# Mutating a helical minibinder against a DUF892 family protein

The surface covered by the binder was a largely helical face of a DUF892 family protein from Actinomycetes. Methionines and leucines formed a nonpolar patch there, bordered by charged side chains and a loop.

Target sequence: MTRDLVSTYAMAHLMAAHTGVAMCRAASSRHEGSSWGAELVALTAEIEADRASLEQIVRTTGRHPGSVPQRAARYALEGVGHLSGVLHWPTELASLAELEKLRGGVSAKAVGWEILLAAATHDHRLSRVDLEELLERAHDQSHRLHTIHLQMAQVLFNSP

Starting binder, 85 residues: LSERDLKDFVKFFTDWLEWLIEHLKDSDDPAERKEIKENIREVKQILLIVMKKLEKAVGGNASPEVKKALKEGEKAAKEAEKALQ

Predicted complex (target, then binder):
Amino acid sequence: MTRDLVSTYAMAHLMAAHTGVAMCRAASSRHEGSSWGAELVALTAEIEADRASLEQIVRTTGRHPGSVPQRAARYALEGVGHLSGVLHWPTELASLAELEKLRGGVSAKAVGWEILLAAATHDHRLSRVDLEELLERAHDQSHRLHTIHLQMAQVLFNSP
Amino acid sequence: LSERDLKDFVKFFTDWLEWLIEHLKDSDDPAERKEIKENIREVKQILLIVMKKLEKAVGGNASPEVKKALKEGEKAAKEAEKALQ
């Protein structure tokens, strides 16, 4: 087989990780000074570190990268620039929509770790211990984003 | 996209292009080589687009890190052109 499917899968998720980092950086900048701003900065740093871990996984497995759909790569770059789901919302709801997309991205990252863990059963290029730690961190990030999201909703819907 | 995000994308596509070029050097199968060359062409095109966006975003006030990323991206694109000949 000329294509390394594990490496291809990891590469696709690395593309998504760059988009996720961009989104989280934008969110932390937008919410600087809010009661949840420091938490978003901390989450951004963690998500940047998770991307670095995924970069290492791709480097370790990536001697024979398969084709990554180039339309998906271009779409991801344009999608982040648009933040198109957020841009369609009224301004007052944009922060809620932004957090919805961040939560979705972290959930997709967790799925990525789970699938790589399944591959690690037979692919010794993958560290099960490292992937288990990354998965646990993704679940923690999801819970923290969930808390922030509800806080934003309370502030928005309970404003005078 | 911020300047930092664009720099990160330039590094990502530069690394991807470099991996494809190295893979091409290691391949002896004509069908595989054709597929790799097609991927090199496409990734190079995306890299050049992202580099142009980064150049526009910095407007001549590039940090040392951005200058390095653009230089490495340009080098990788030139190597890709040679590999496609």
């Amino acid at each position: 087989m000329t294509r390394d499917l594990v490496s291809t899968y990891a590469m696709a998720h690395l593309m998504a990780a760059h988009t996720g980092v961009a989104m989280c950086r934008a969110a932390s900048s937008r919410h600087e000074g809010s009661s949840w701003g420091a938490e978003l900065v901390a989450l951004t740093a963690e998500i940047e570190a998770d991307r670095a871990s995924l970069e290492q996984i791709v480097r370790t497995t990536g001697r024979h990268p398969g084709s990554v759909p180039q339309r998906a790569a271009r779409y991801a770059l344009e999608g982040v620039g648009h933040l198109s789901g957020v841009l369609h919302w009224p301004t007052e709801l944009a922060s809620l929509a932004e957090l919805e997309k961040l939560r979705g991205g972290v959930s997709a990252k967790a799925v990525g770790w789970e699938i790589l863990l399944a591959a690690a059963t037979h692919d010794h290029r993958l560290s099960r211990v490292d992937l288990e730690e990354l998965l646990e961190r993704a679940h923690d990030q999801s819970h923290r984003l969930h808390t922030i999201h509800l806080q934003m909703a309370q502030v928005l819907f309970n404003s005078p | 996209l911020s300047e930092r995000d664009l720099k990160d994308f330039v590094k990502f596509f530069t690394d991807w292009l470099e991996w494809l070029i190295e893979h091409l050097k290691d391949s002896d199968d004509p069908a595989e080589r054709k597929e790799i060359k097609e991927n090199i062409r496409e990734v190079k095109q995306i890299l050049l687009i992202v580099m142009k966006k980064l150049e526009k975003a910095v407007g001549g006030n590039a940090s040392p890190e951005v200058k390095k990323a653009l230089k490495e991206g340009e080098k990788a694109a030139k190597e890709a052109e040679k590999a496609l000949q």

Every structure and binding effect described here was predicted by computation, not measured.

Initially, the binder's first helix laid Phe9, Phe12, Phe13, Trp16 and Trp19 along this face, while its second helix reached target Ser67, Gln70 and Leu77. Each design was made from, and compared with, the best design so far. Residues are the binder's unless assigned to the target.

## Ile8, Glu12, Lys32 and Arg42

With isoleucine in place of Asp8, glutamate in place of Phe12, lysine in place of Glu32 and arginine in place of Glu42, predicted binding was reduced. No reliable pose emerged. Asp8 had formed salt bridges with target Arg25 and Arg51, and Phe12 had nestled among target Met11, Leu14, Met15 and His18. Losing those bridges or burying a charge could each explain the result.

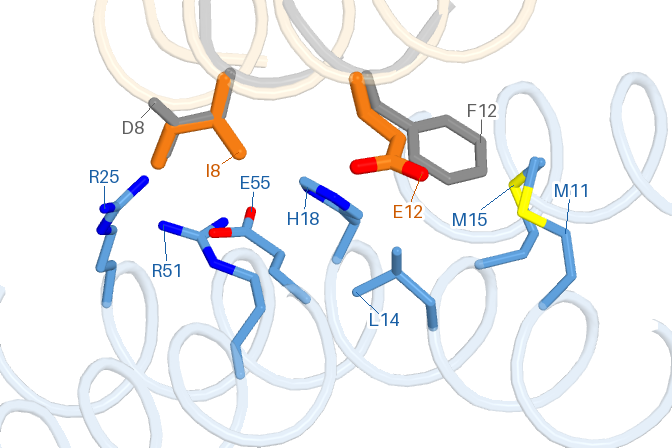
Glutamate in place of Phe12 and isoleucine in place of Asp8, overlaid on the earlier pose (old side chains gray, new orange), near target Met11, His18, Arg25 and Arg51 (blue). The close-ups each come from a single predicted structure, whose polar contacts are dashed; the text counts only contacts that most of the models share.

## Ile1, Glu5, Pro12 and Lys35

Isoleucine in place of Leu1, glutamate in place of Asp5, proline in place of Phe12 and lysine in place of Glu35 gave far lower predicted affinity. The binder's placement became uncertain. Proline, which removes the aromatic ring and disrupts helices, was the likeliest cause, although Asp5 had also paired with target Arg25.

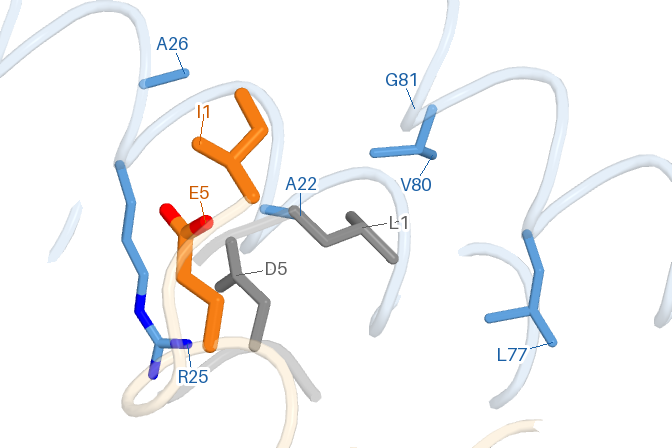
Glutamate in place of Asp5 and isoleucine in place of Leu1, overlaid on the earlier pose near target Arg25 and Val80.

## Trp23, Val46 and Leu49

The design with tryptophan in place of His23, valine in place of Ile46 and leucine in place of Ile49 was superior by the score and was carried forward. Trp23, on the first helix, kept the hydrogen bond to target His64 and also lay against target Met1 and Gly66. Val46 and Leu49 made little contact, so the larger ring plausibly outweighed losses elsewhere, including Glu42's hydrogen bond to target Gln70.

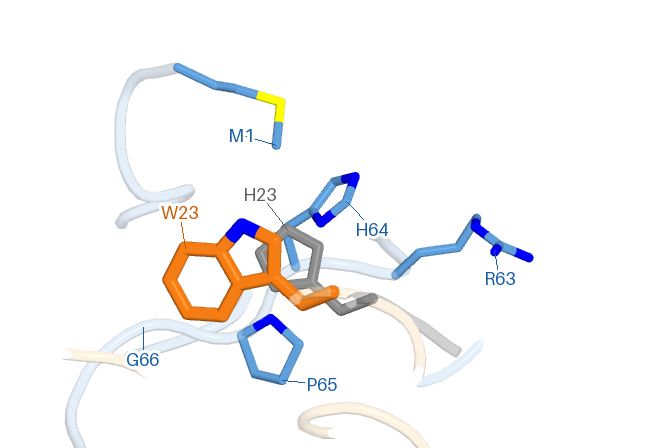
Tryptophan in place of His23, beside target Met1, His64 and Gly66.

## Arg50

The modelled interaction became much weaker with arginine in place of Val50. This second-helix valine had rested on target Leu77, a nonpolar partner probably ill suited to a long, charged side chain. The new complex could not be modelled with confidence.

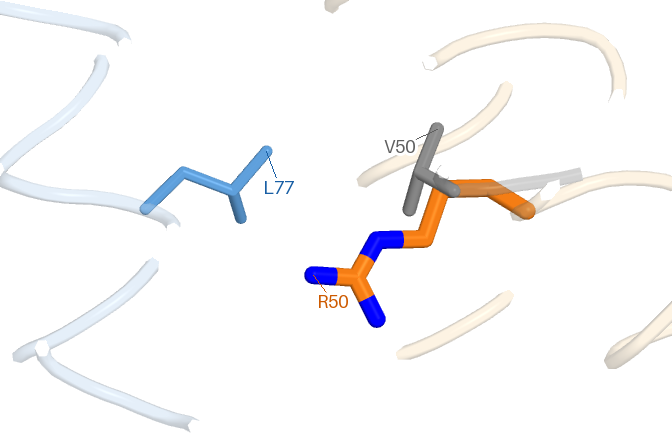
Arginine in place of Val50, beside target Leu77.

## Asn13, Ile20 and Gln22

Asparagine in place of Phe13, isoleucine in place of Leu20 and glutamine in place of Glu22 lowered predicted affinity. Phe13 had pressed against target Ala73, whereas the smaller, polar asparagine only grazed target Met15. Positions 20 and 22 had no consistent contact before or after, suggesting that the lost ring mattered most.

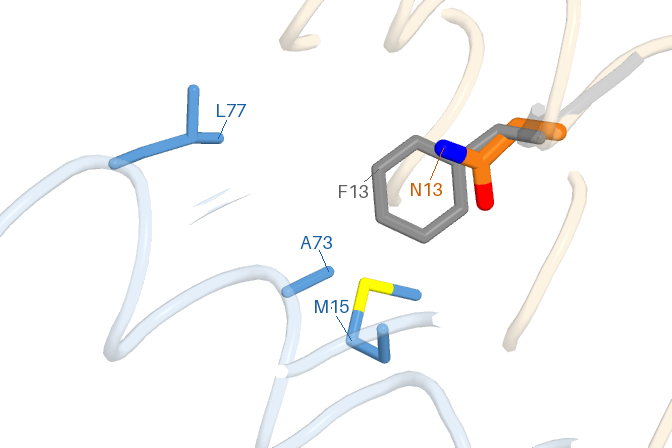
Asparagine in place of Phe13, near target Met15, Ala73 and Leu77.

## Ala4, Ala15, Ile22 and Lys42

Alanine in place of both Arg4 and Asp15, isoleucine in place of Glu22 and lysine in place of Glu42 made a design far inferior by the score. Arg4 had formed a salt bridge with target Glu48, which alanine cannot do, and Glu42 had touched target Gln70. Without a dependable pose, the cause remained unresolved.

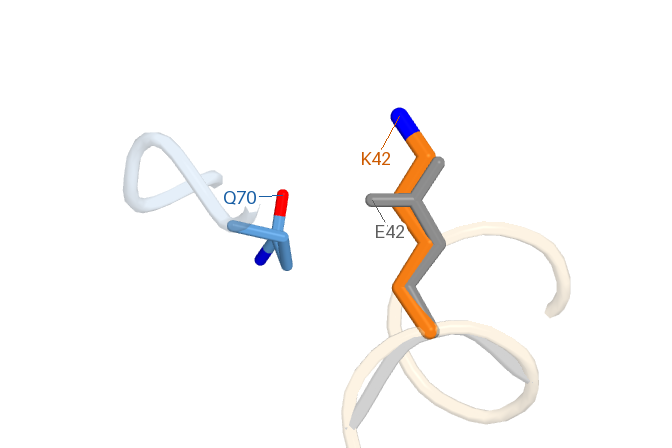
Lysine in place of Glu42, overlaid on the earlier pose near target Gln70.

## Met15

Predicted binding was improved by methionine in place of Asp15, and the mutation was kept. The aspartate, originally paired with target Arg59, had no lasting contact in the best design so far. Methionine reached both target Met11 and Arg59, probably extending the first helix's nonpolar footprint with its flexible side chain.

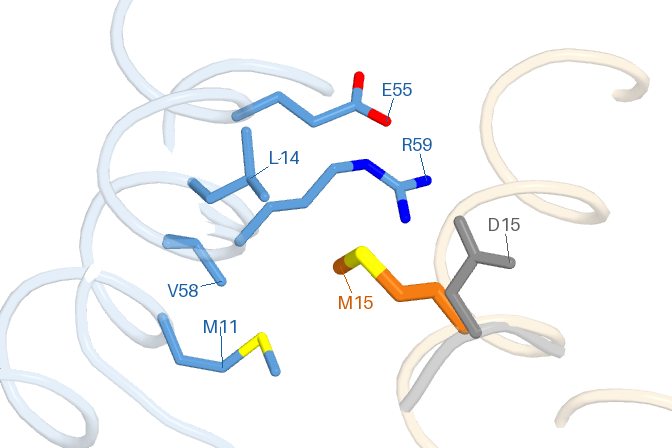
Methionine in place of Asp15, near target Met11, Glu55 and Arg59.

## Tyr5, Tyr12, Glu15 and Thr23

With tyrosine in place of both Asp5 and Phe12, glutamate in place of Met15 and threonine in place of Trp23, predicted binding was greatly reduced. The pose was uncertain. The mutations removed an acidic partner of target Arg25, put polar groups where the binder had met target Met11, and shrank the side chain beside target His64; any could have contributed.

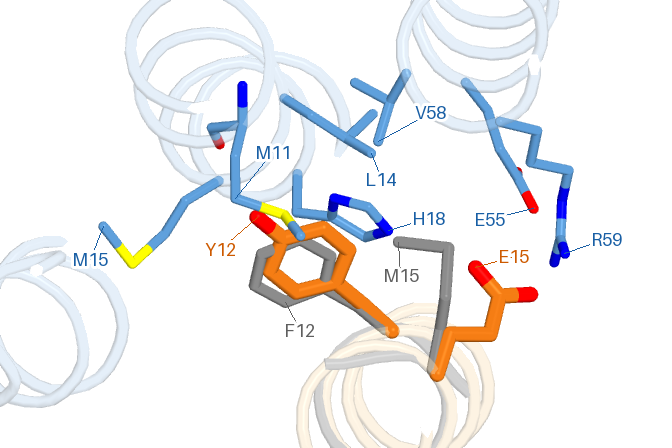
Tyrosine in place of Phe12 and glutamate in place of Met15, overlaid on the earlier pose near target Met11, His18 and Arg59.

## Met19, Glu25 and Asp39

Methionine in place of Trp19, glutamate in place of Lys25 and aspartate in place of Asn39 strengthened the modelled interaction, and all were retained. Met19 preserved contact with target Met11, Val58, Gly62 and Pro65, though not with target Arg59. On the second helix, Asn39 had merely brushed the target, but Asp39 formed a salt bridge with target Arg3 and a hydrogen bond to target Ser67. These new bonds were a plausible source of the gain, since Glu25 made no regular contact.

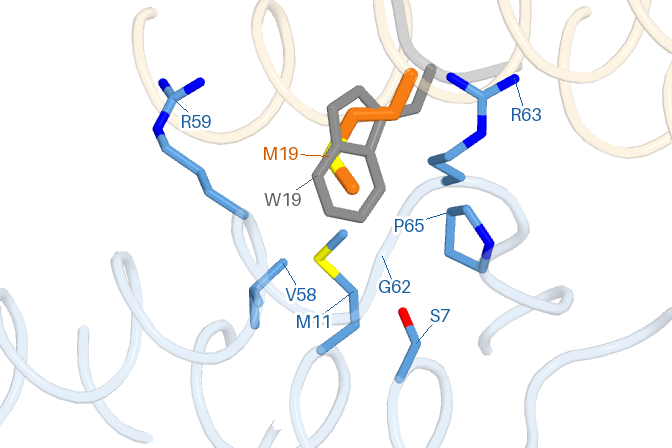
Methionine in place of Trp19, among target Met11, Val58, Gly62 and Pro65.

## Met1, Ser8, Arg15 and Phe49

Predicted affinity was much lower with methionine in place of Leu1, serine in place of Asp8, arginine in place of Met15 and phenylalanine in place of Leu49. No trustworthy pose was found. Serine could not reproduce Asp8's salt bridges, and Arg15 may have been repelled by target Arg59, against which methionine had lain.

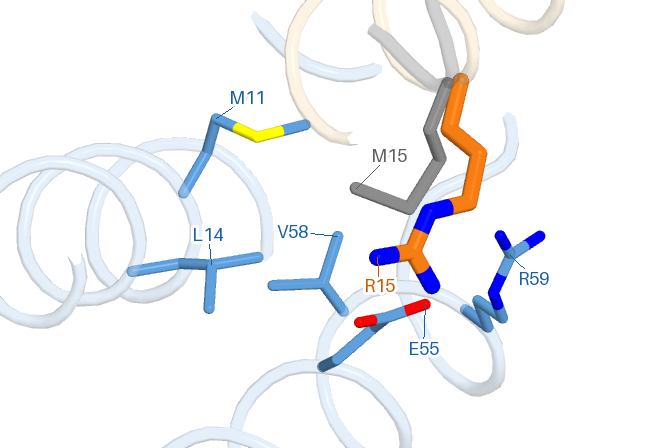
Arginine in place of Met15, overlaid on the earlier pose near target Met11, Glu55 and Arg59.

## Tyr4, Tyr16 and Thr32

Tyrosine in place of both Arg4 and Trp16, with threonine in place of Glu32, sharply reduced predicted binding. The binder's position was left in doubt. Trp16 had covered target Met11 and Val68, which a smaller ring might do less well. Arg4's salt bridge to target Glu48 and Glu32's hydrogen bond to target Thr2 were also at stake.

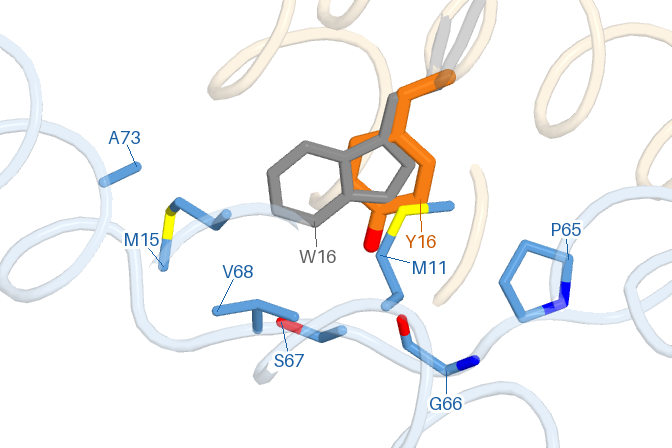
Tyrosine in place of Trp16, overlaid on the earlier pose near target Met11 and Val68.

## Ser8

On its own, serine in place of Asp8 was far inferior by the score. No convincing pose remained. The aspartate had bridged target Arg25 and Arg51, and a short, neutral side chain apparently could not substitute. This mutation might therefore have sufficed to explain the earlier design containing Ser8.

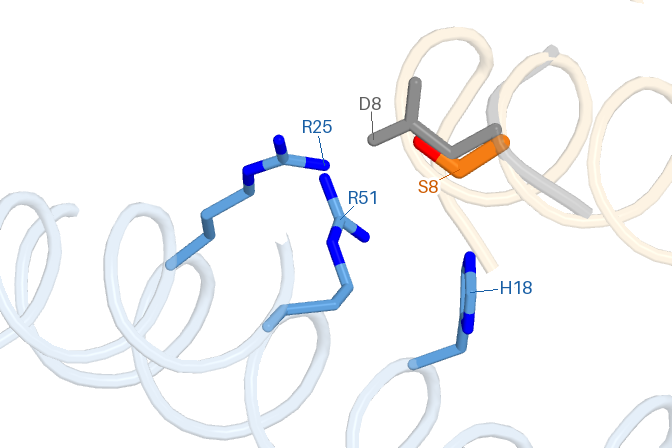
Serine in place of Asp8, overlaid on the earlier pose near target His18, Arg25 and Arg51.

## Arg26, Asn39 and Glu49

Arginine in place of Asp26, asparagine in place of Asp39 and glutamate in place of Leu49 made the modelled interaction much weaker. The pose was unreliable, but each mutation had a conceivable cost. Asn39 lacked the charge that had paired with target Arg3, Glu49 put charge where leucine had met target Leu77, and Arg26 risked repulsion from target Arg63.

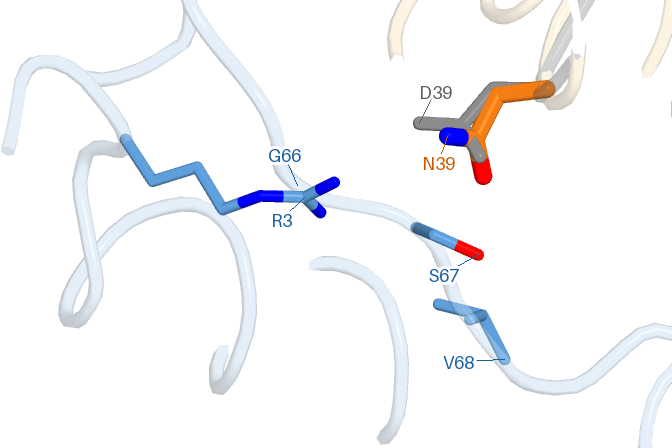
Asparagine in place of Asp39, overlaid on the earlier pose near target Arg3 and Ser67.

## Glu20, Lys38, Ala50 and Ala73

With glutamate in place of Leu20, lysine in place of Glu38 and alanine in place of both Val50 and Gly73, predicted affinity was higher, making this the best design so far. Leu20 had scarcely reached target Pro65; Glu20 lay against it and hydrogen-bonded to the backbone of target Gly66. Ala50 still touched target Leu77, now joined by Lys53. Lys38 and the third helix's Ala73 had no persistent target contact, though alanine generally stabilizes helices relative to glycine. No single mutation could be credited.

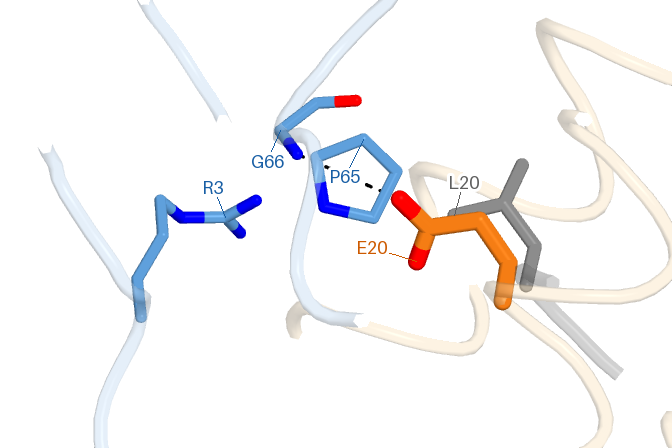
Glutamate in place of Leu20, near target Arg3, Pro65 and Gly66.

## Leu20, Lys22, Asn23 and Asn39

Leucine in place of Glu20, lysine in place of Glu22 and asparagine in place of both Trp23 and Asp39 greatly reduced predicted binding. The binder shifted, and none of these positions held on to the target. The hydrogen bonds to target His64 and Gly66 disappeared, as did the salt bridge to target Arg3, suggesting that together they had anchored this end of the binder.

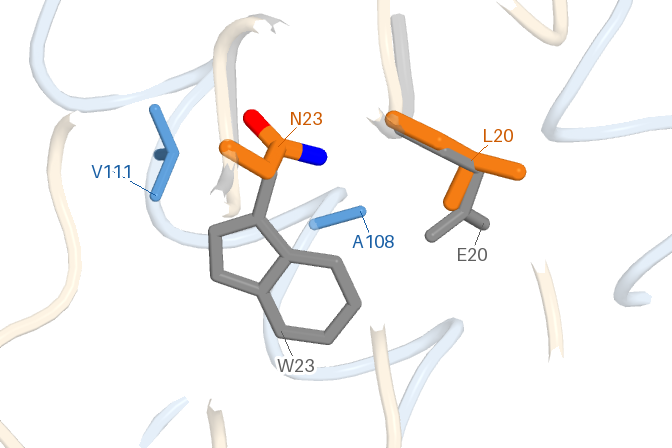
Asparagine in place of Trp23 and leucine in place of Glu20, with the old binder overlaid on the new pose near target Ala108 and Val111.

## The resulting binder

The best design overall was the one that introduced Glu20, Lys38, Ala50 and Ala73. It inherited Met15, Met19, Trp23, Glu25, Asp39, Val46 and Leu49. By the score it was far superior to the start, and its interface was confidently predicted.

Final sequence: LSERDLKDFVKFFTMWLEMEIEWLEDSDDPAERKEIKKDIREVKQVLLLAMKKLEKAVGGNASPEVKKALKEAEKAAKEAEKALQ

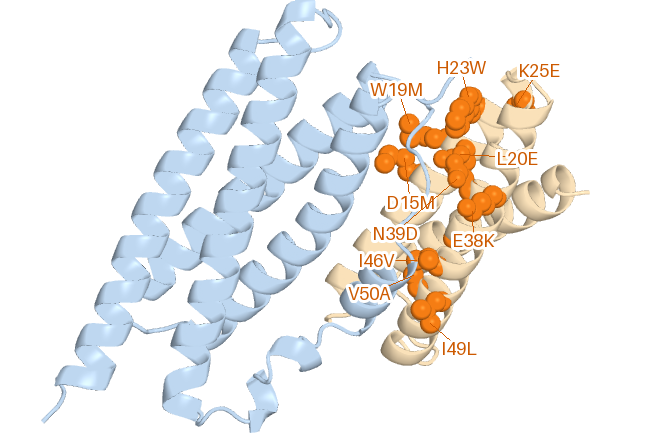
The final complex, with the target pale blue, the binder pale orange and side chains differing from the start as orange spheres.

## What this target wants from a binder

The predictions favored a nonpolar stripe along the first helix: aromatic rings at 9, 12, 13 and 16 over the patch around target Met11 and Met15, extended by methionines at 15 and 19. Beside it, they favored aspartate at 8 between target Arg25 and Arg51, accompanied by salt bridges from Arg4 and Asp5. Single mutations supported the binder's Asp8 and Met15; most other preferences were inferred from combinations.

At the other end, the favored residues were Trp23 and Glu20 against the target loop spanning His64 to Gly66, and Asp39 facing target Arg3. Around target Leu77, nonpolar residues such as Leu49 and valine or alanine at 50 were accommodated.

The predictions argued most directly against removing the charge at 8 or putting arginine at 50. Less directly, they disfavored polar groups or proline in the nonpolar stripe, and stripping away the bonds to the target's loop and amino terminus.